# Fitting a nanobody to the strands of a DUF421 domain

An exposed face of β-strands poses an awkward chemical problem: greasy, polar and charged side chains lie close together, and a binder must cover the first without leaving the others short of partners. The target here was a DUF421 domain-containing protein from a Clostridiaceae bacterium, and the binder was a nanobody.

Target sequence: MNLERDVDRWVLQELVTYYFGLGSENMEFNVSTDHCGNLTIHASGKIPFIDELPLDELRRSLNNGRAAEVELYYGQLAEVQQGEVNLQLLGDLIDWGKVTIANDVLYISVFRNNNL

Starting nanobody: EVQLVESGGGVVQPGGSLRLSCAASGSTSGLVLMAWYRQAPGKQRELVALIYSDGLTLSADSVKGRFTISRVNAKDTVYLQMNSLRPEDTALYYCYMDTMRGGIEREYWGQGTLVTVSS

A model of the two together, with the target as the first chain:
């Protein structure tokens, strides 16, 4: 089993869970890898009550630093299937995340370097 | 340090076209995205269009089909082609750049270029 592809899938799963947890409708996810295998995901979705979203906490969680130990154990923990995302876990799997808001749409882009 | 210099603003009649450009000076390593924002008098600054470093673009619903953002590879210059301009597009247009290096995010704003759509 290719661990990097498993982690890439887990990053997408956490983003999808996050948007569902916010009650988002009309979600879009663009997933790509470059020729070096690095992962980029661009997510967007309309968020009800977007003005109440804790943006500073979201930005910090996505940029709190990647943790290789979490990557090793993530598959053993199984996905959290309770409709709630752990932003700390998402941040542990990525190198950085960018949050942009336009009107009621939340844009999140995440990057994971798989070429270390 | 990065500086953004916009150009291309002006006065145009409804239905006309303009092309804005924004040149970045300085190092742009770690580029995440470049974007255009606009601010009309009495309104909040709003996103018009953005382009991520991998080339994916997004546009606000109000300008879809009329405005196109693009970036020249190997140069950190971004363009906004504005077609079928309307009076409600009148605003000060700002170039924006976001970079991430070593876990440190930096945001840069231009001074703005005025676009006026009037007969």
């Amino acid at each position: 089993m290719n661990l990097e592809r498993d982690v890439d899938r887990w990053v997408l799963q956490e983003l999808v869970t996050y948007y569902f947890g916010l009650g988002s409708e009309n979600m879009e996810f663009n997933v790509s890898t470059d020729h070096c295998g690095n992962l980029t995901i661009h997510a967007s979705g309309k968020i009800p009550f977007i003005d109440e979203l804790p943006l500073d906490e979201l930005r910090r969680s996505l940029n709190n630093g990647r943790a290789a130990e979490v990557e090793l154990y993530y598959g053993q923990l199984a996905e959290v299937q309770q409709g709630e995302v752990n932003l700390q876990l998402l941040g542990d799997l990525i190198d950085w995340g960018k949050v942009t808001i336009a009107n009621d749409v939340l844009y999140i882009s995440v990057f994971r370097n798989n070429n270390l | 340090e990065v500086q953004l210099v916009e150009s291309g603003g002006g006065v145009v009649q409804p239905g006309g076209s303009l092309r804005l450009s924004c040149a970045a000076s300085g190092s742009t390593s770690g580029l995440v995205l470049m974007a255009w924002y606009r601010q009309a008098p009495g309104k909040q600054r709003e996103l018009v269009a953005l382009i991520y470093s991998d080339g994916l673009t997004l546009s606000a619903d109000s300008v879809k089909g009329r405005f196109t953002i693009s970036r020249v590879n190997a140069k950190d210059t971004v363009y906004l082609q504005m077609n079928s301009l309307r009076p409600e597009d009148t605003a000060l247009y700002y170039c924006y750049m976001d970079t991430m290096r070593g876990g440190i995010e930096r945001e840069y704003w231009g001074q703005g270029t005025l676009v006026t759509v009037s007969s």

Nothing was measured: the structures were predicted, and every effect on binding was judged from how a model rated the interface. Numbering runs sequentially along each chain and follows no antibody scheme.

In the starting model, the nanobody's CDR2 lay across target N30, H42, Y107 and S109, while CDR1 and CDR3 gathered around target W96 and K98. Each candidate was made from, and compared with, the best design so far, called the parent. Substitutions always refer to the nanobody.

## CDR2 and the strand face

The first candidate was Y52W/L58M. Y52 had rested against target H42 and S109, hydrogen bonding to the serine, and L58 had leaned on target Y107. Predicted affinity was lower. M58 kept the tyrosine contact and W52 reached as far as target K98, but the bond to S109 disappeared. Losing that bond may have mattered, although the two substitutions could not be separated.

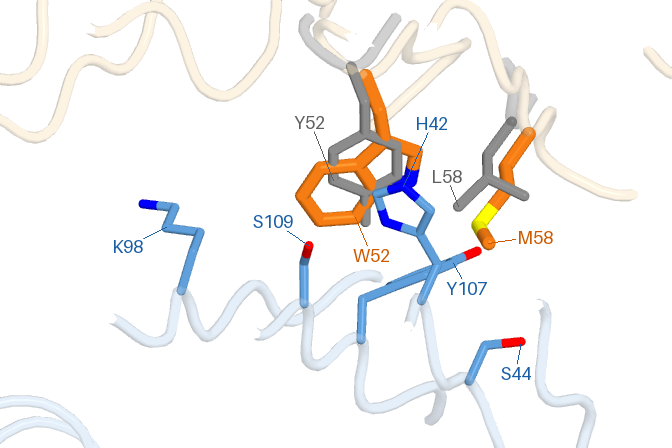
Y52W/L58M beside target H42, S44, K98, Y107 and S109, with old side chains in gray, new ones in orange and target residues in blue. The close-ups each come from a single predicted structure, whose polar contacts are dashed; the description keeps to bonds found in a majority of the models.

L56K put a charge on a CDR2 position whose leucine had touched target N30 and H42. Predicted affinity was essentially unchanged, and the parent stayed. The lysine still lay against H42, though it left N30, and framework L47 lost touch with target A102. Its long hydrocarbon stem could plausibly stand in for leucine.

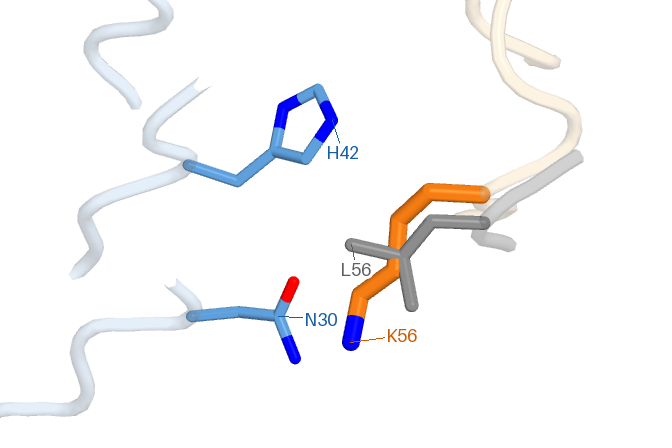
L56K with target N30 and H42.

Y52G/D54F/Y96R replaced three hydrogen-bonding residues: Y52 had bonded to target S109, D54 to target H42, and Y96 in CDR3 to target K98. The result was a far lower predicted affinity, and the model could not place the nanobody with confidence. Removing a ring, swapping a carboxylate for a bulky hydrophobe and putting a positive charge near a lysine could each have done harm.

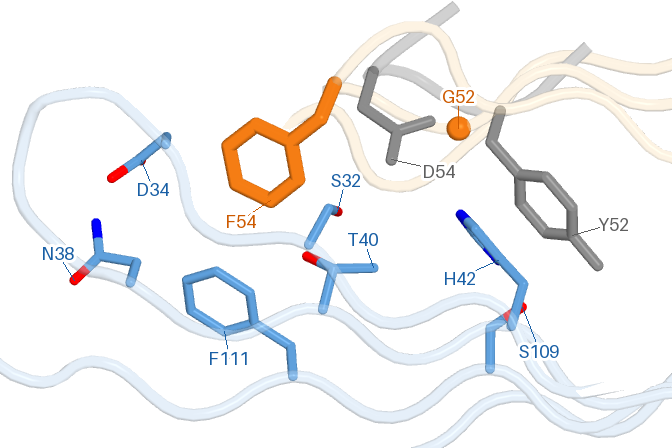
Y52G and D54F among target S32, D34, T40, H42 and S109.

## CDR3 at target K98, and the edge of CDR2

D98G removed a CDR3 side chain that had pressed against target K98 and formed a salt bridge with it. Predicted affinity was higher, and this candidate became the parent. The glycine only grazed the lysine, but elsewhere nanobody L47 and L50 settled against target Y107 and D61 paired with target K46, while Y52 moved off target S109. Nanobody E105 and E107 already offered K98 negative charge, so the aspartate may have crowded the site and hindered a better overall fit.

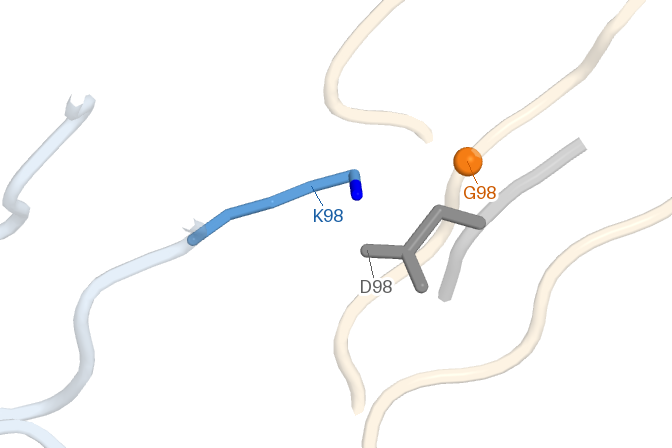
D98G next to target K98.

L56Q made a polar residue of the leucine lying on target N30 and H42. This gave lower predicted affinity and was dropped. The glutamine hydrogen bonded to N30 but no longer touched H42. Since lysine had kept the histidine contact and been tolerated, covering H42 appeared more valuable than bonding to N30.

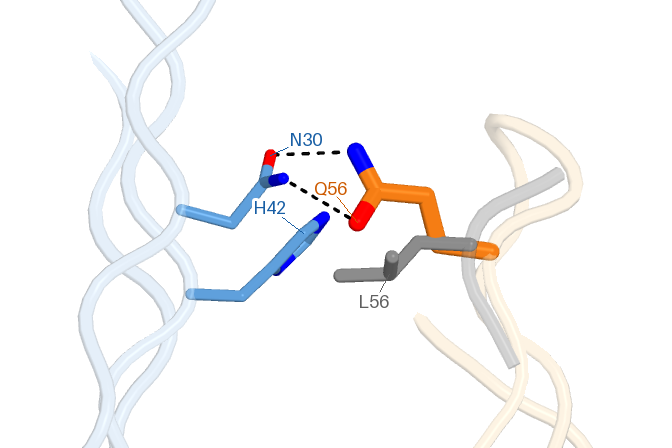
L56Q with target N30 and H42.

E105D shortened a CDR3 acid that, in this parent, lay against target K98 and formed salt bridges with both it and target R59. The prediction hardly moved, so the substitution was not kept. Aspartate preserved the bridges, sat closer against R59 and added a hydrogen bond to the backbone of target V99. Either acid evidently suited this basic patch.

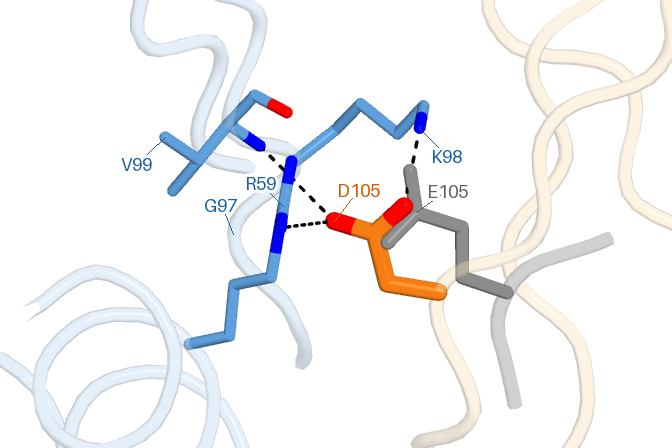
E105D with target R59, G97, K98 and V99.

## The aromatic positions and the CDR3 loop

Y52N/Y96Q exchanged two tyrosines for small amides. Y52 had covered target H42, and Y96 had hydrogen bonded to target K98. Predicted affinity was far lower, with no reliable binding geometry. Amides can form hydrogen bonds but lack a tyrosine's reach and flat surface, which suggested that at least one of the rings was important.

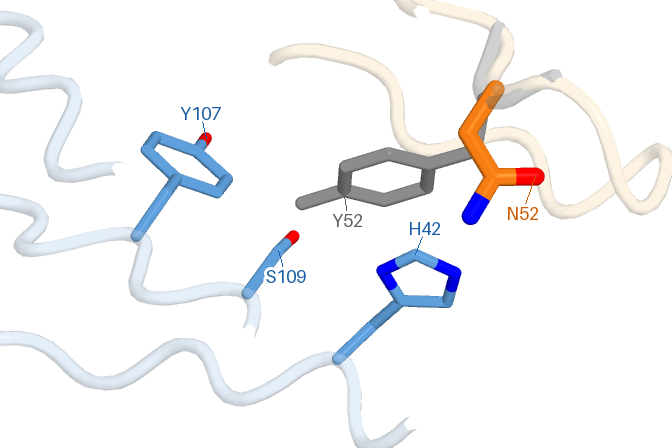
Y52N, laid onto the parent's pose, with target H42, Y107 and S109.

M100V/E105D combined the shorter acid with a change to the methionine that rested on target W96 and K98; E105 still bridged target R59 and K98. The pair gave higher predicted affinity and was carried forward. V100 kept the methionine's partners, and D105 again bonded to the backbone of target V99. Nanobody Y96 gained contact with target T100, E107 switched from K98 to R59, and D61 lost its bridge to target K46. Because E105D alone had been neutral, the gain probably came from the valine or from the combination. A compact, branched side chain may have steadied the loop better than flexible methionine.

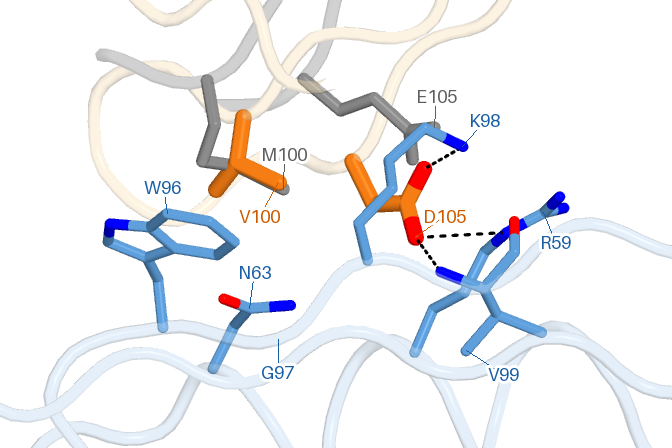
M100V/E105D with target R59, N63, W96, G97, K98 and V99.

## Around target H42 and R59

D54N changed the CDR2 aspartate that touched and hydrogen bonded to target H42 into an amide of almost the same shape. Predicted affinity came out far lower, and no convincing complex was modelled. This isolated substitution pointed to the carboxylate itself, which is a stronger hydrogen-bond acceptor and could attract the histidine if it were protonated.

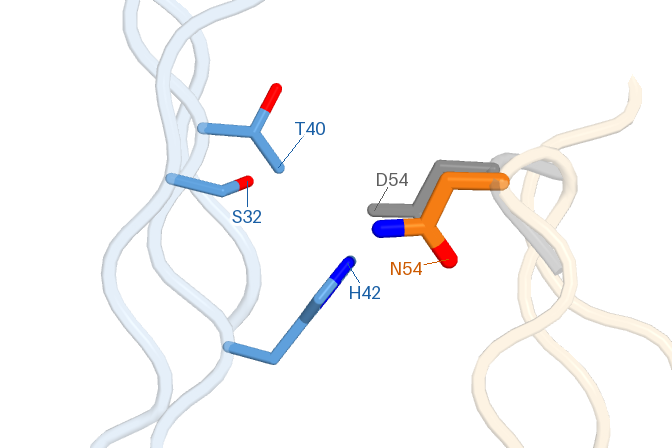
D54N, laid onto the parent's pose, with target S32, T40 and H42.

In D54S/V100S/G103L, the altered residues were the aspartate at target H42, the valine on target W96 and K98, and a CDR3 glycine that brushed target N63. Here too predicted affinity was far lower, and the nanobody's position became uncertain. Given D54N, losing the carboxylate might have been enough, so little could be learned about the other two positions.

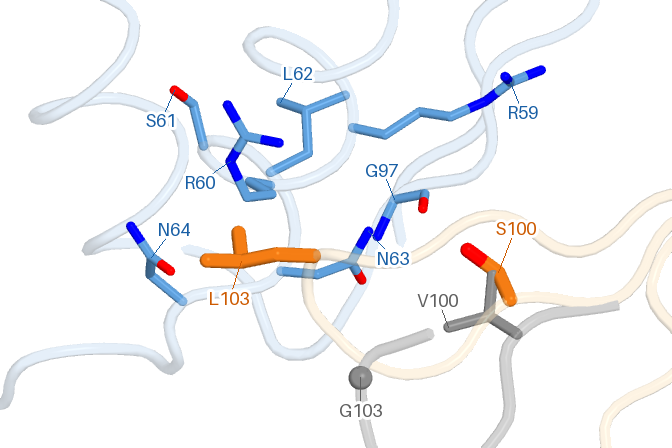
V100S and G103L, laid onto the parent's pose, near target R59, N63 and G97.

Y52T/D54N/D105Y touched both ends of the site. Y52 and D54 had met target H42, while D105 had engaged target R59, K98 and the V99 backbone. Far lower predicted affinity followed, without a trustworthy pose. The candidate included the already damaging D54N, which masked any further cost of losing the ring at 52 or the charge at 105.

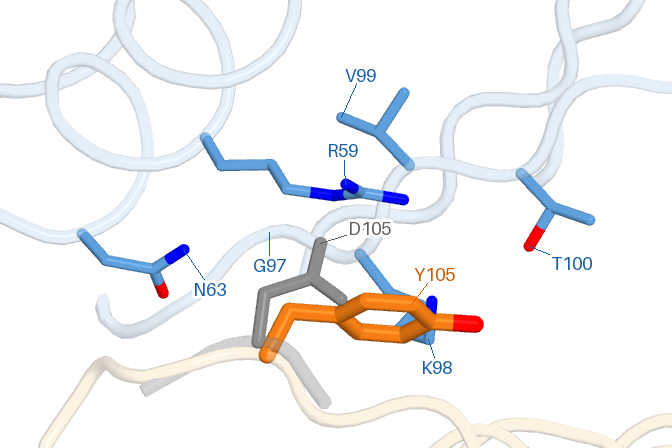
D105Y, laid onto the parent's pose, with target R59, N63, K98, V99 and T100.

S29E/R101V/E107D changed two residues with no consistent target contact, S29 in CDR1 and R101 in CDR3, along with the glutamate paired with target R59. Predicted affinity was higher, making this the new parent. E29 and V101 still had no regular partner, whereas D107 bridged both R59 and target K98. The shorter acid may have fitted better between them, and the more negative overall charge may have suited the basic patch. No substitution was tested alone, so the credit remained shared.

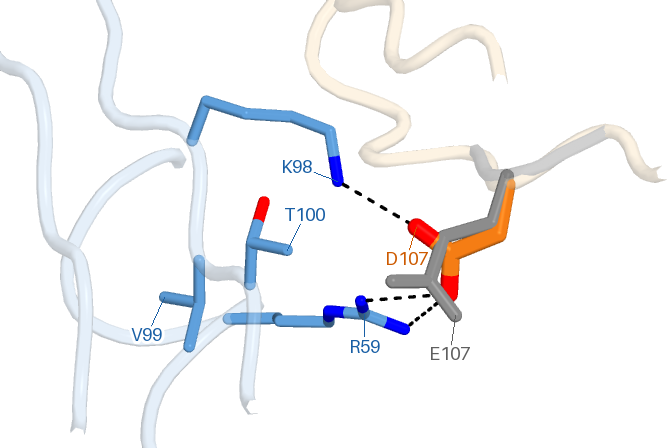
E107D with target R59, K98, V99 and T100.

Y52E put an acid in place of the ring covering target H42. The model gave it lower predicted affinity. The glutamate hydrogen bonded to target T40 and H42, but the nanobody shifted: D54 lost H42, L50 moved from target Y107 to H42, and framework Q44 and R45 met target N103. The new acid seemed to compete with D54 for the histidine, at the expense of the earlier arrangement.

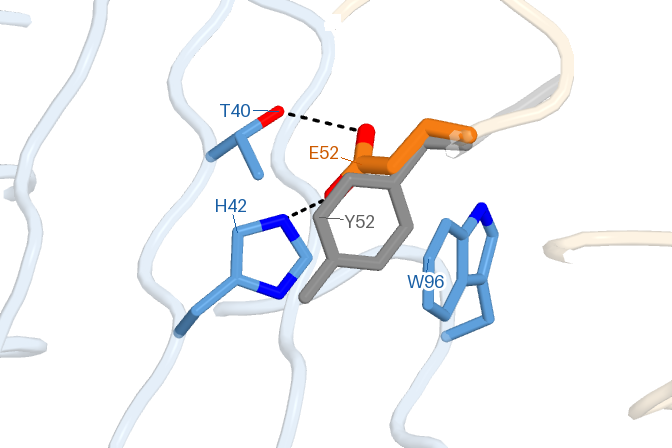
Y52E with target T40, H42 and W96, the parent laid onto the new pose.

## The base of CDR3 and its neighbours

R106Q removed a positive charge from a CDR3 residue that only skimmed target K98. Predicted affinity stayed about level, and the parent was retained. Glutamine made equally slight contact, consistent with a side chain that contributed little to the interface.

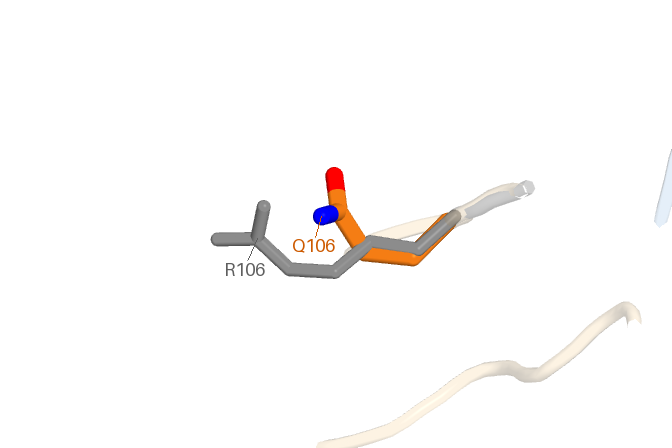
R106Q, with no target residue close enough to be drawn.

Y96N/D105T/R106D altered that same peripheral arginine, the tyrosine hydrogen bonded to target K98 and T100, and the aspartate held by target R59, K98 and the V99 backbone. Predicted affinity was far lower. N96 made no lasting contact, T105 merely rested against K98, and D106 stayed at the margin. Nanobody L33 also lost K98 and D107 lost R59, while the backbone of L47 found target N103. The likely cause was the dismantling of the polar network, which an acid at 106 did not restore.

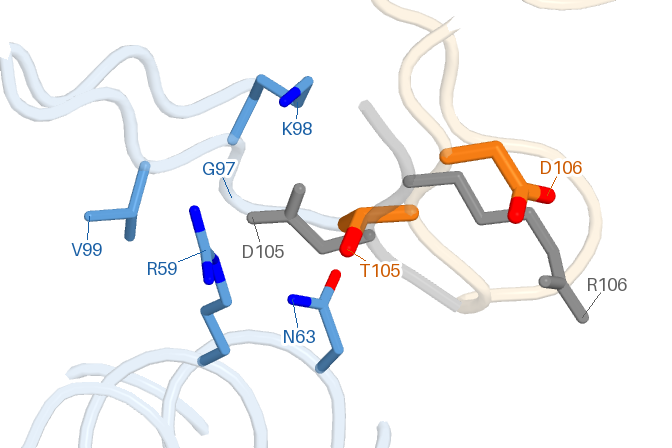
D105T and R106D with target R59, N63, G97, K98 and V99.

G98D restored the starting aspartate where glycine made only glancing contact with target K98. The reversal left predicted affinity far lower and the binding mode unresolved. It agreed with the earlier gain from D98G: with acids now at 105 and 107 on the same lysine, there may have been room for neither the extra atoms nor the extra charge.

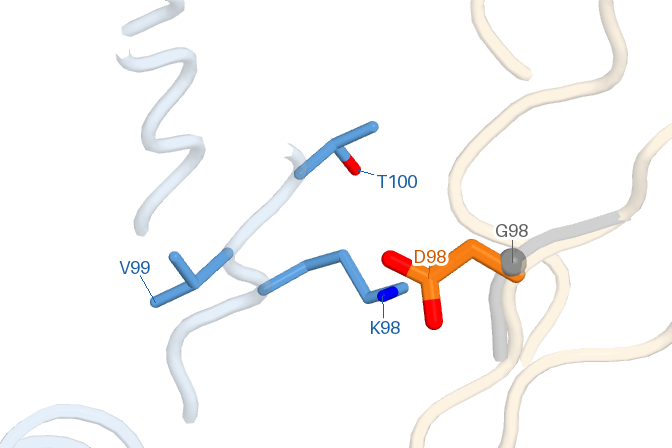
G98D, laid onto the parent's pose, with target K98, V99 and T100.

Y52W/L56A/Y96F changed the tyrosine on target H42, the leucine on target N30 and H42, and the tyrosine bonded to target K98 and T100. Predicted affinity was lower, and the parent stood. W52 hydrogen bonded to H42 and target S109, but A56 scarcely reached the histidine, and F96 lay on T100 without the hydroxyl's bonds. Nanobody L33, L50 and D54 also lost close contact with target K98, Y107 and H42, respectively. These losses probably outweighed the tryptophan's new bonds, though no single substitution could be blamed.

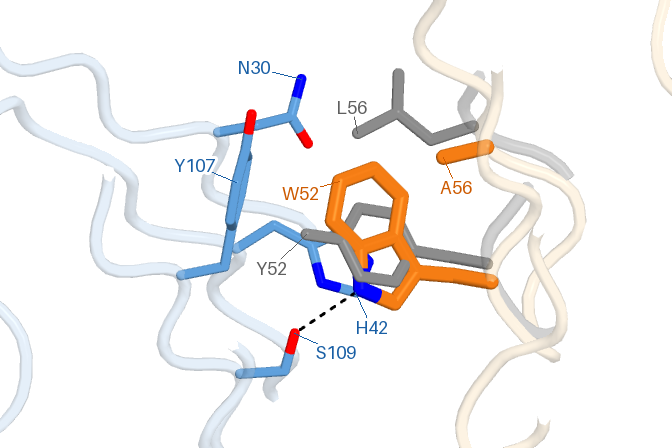
Y52W and L56A with target N30, H42, Y107 and S109.

## What the target asks of a binder

The best design carried S29E/D98G/M100V/R101V/E105D/E107D. Its predicted affinity was far higher than that of the starting nanobody, and its interface was modelled with confidence.

Final nanobody: EVQLVESGGGVVQPGGSLRLSCAASGSTEGLVLMAWYRQAPGKQRELVALIYSDGLTLSADSVKGRFTISRVNAKDTVYLQMNSLRPEDTALYYCYMGTVVGGIDRDYWGQGTLVTVSS

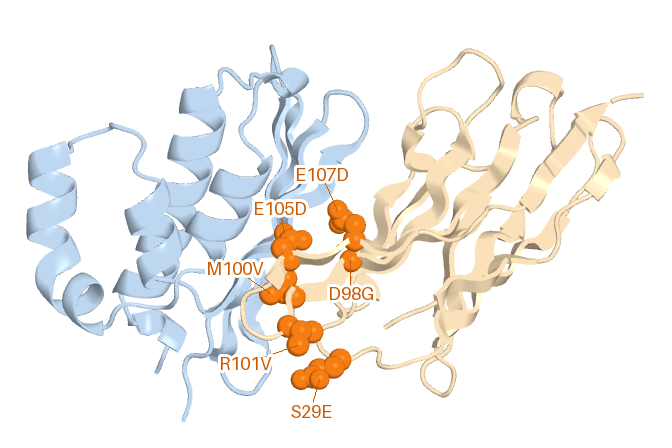
The whole final complex, with the target in pale blue, the nanobody in pale orange and side chains that differ from the start as orange spheres.

At target H42, the predictions favored an aspartate at nanobody position 54, flanked by tyrosine at 52 and a side chain at 56 able to lie on the histidine, such as leucine or lysine. Nonpolar residues completed the face: nanobody L47, L50 and L58 on target Y107, V32 and V100 at target W96 and K98, and L33 at K98.

At target R59 and K98, they favored acids at nanobody 105 and 107, both aspartates in the best design, with glycine at 98. Y96 bonded to target K98 and T100 and looked worth keeping, although it was only ever replaced alongside other residues. Position 106 tolerated glutamine.

The changes to avoid, on these predictions, were neutralizing D54, putting an acid at 52 or 98, and trading the histidine contact at 56 for a polar bond. An added hydrogen bond or salt bridge was no guarantee of higher predicted affinity, particularly where the target residue already had a partner.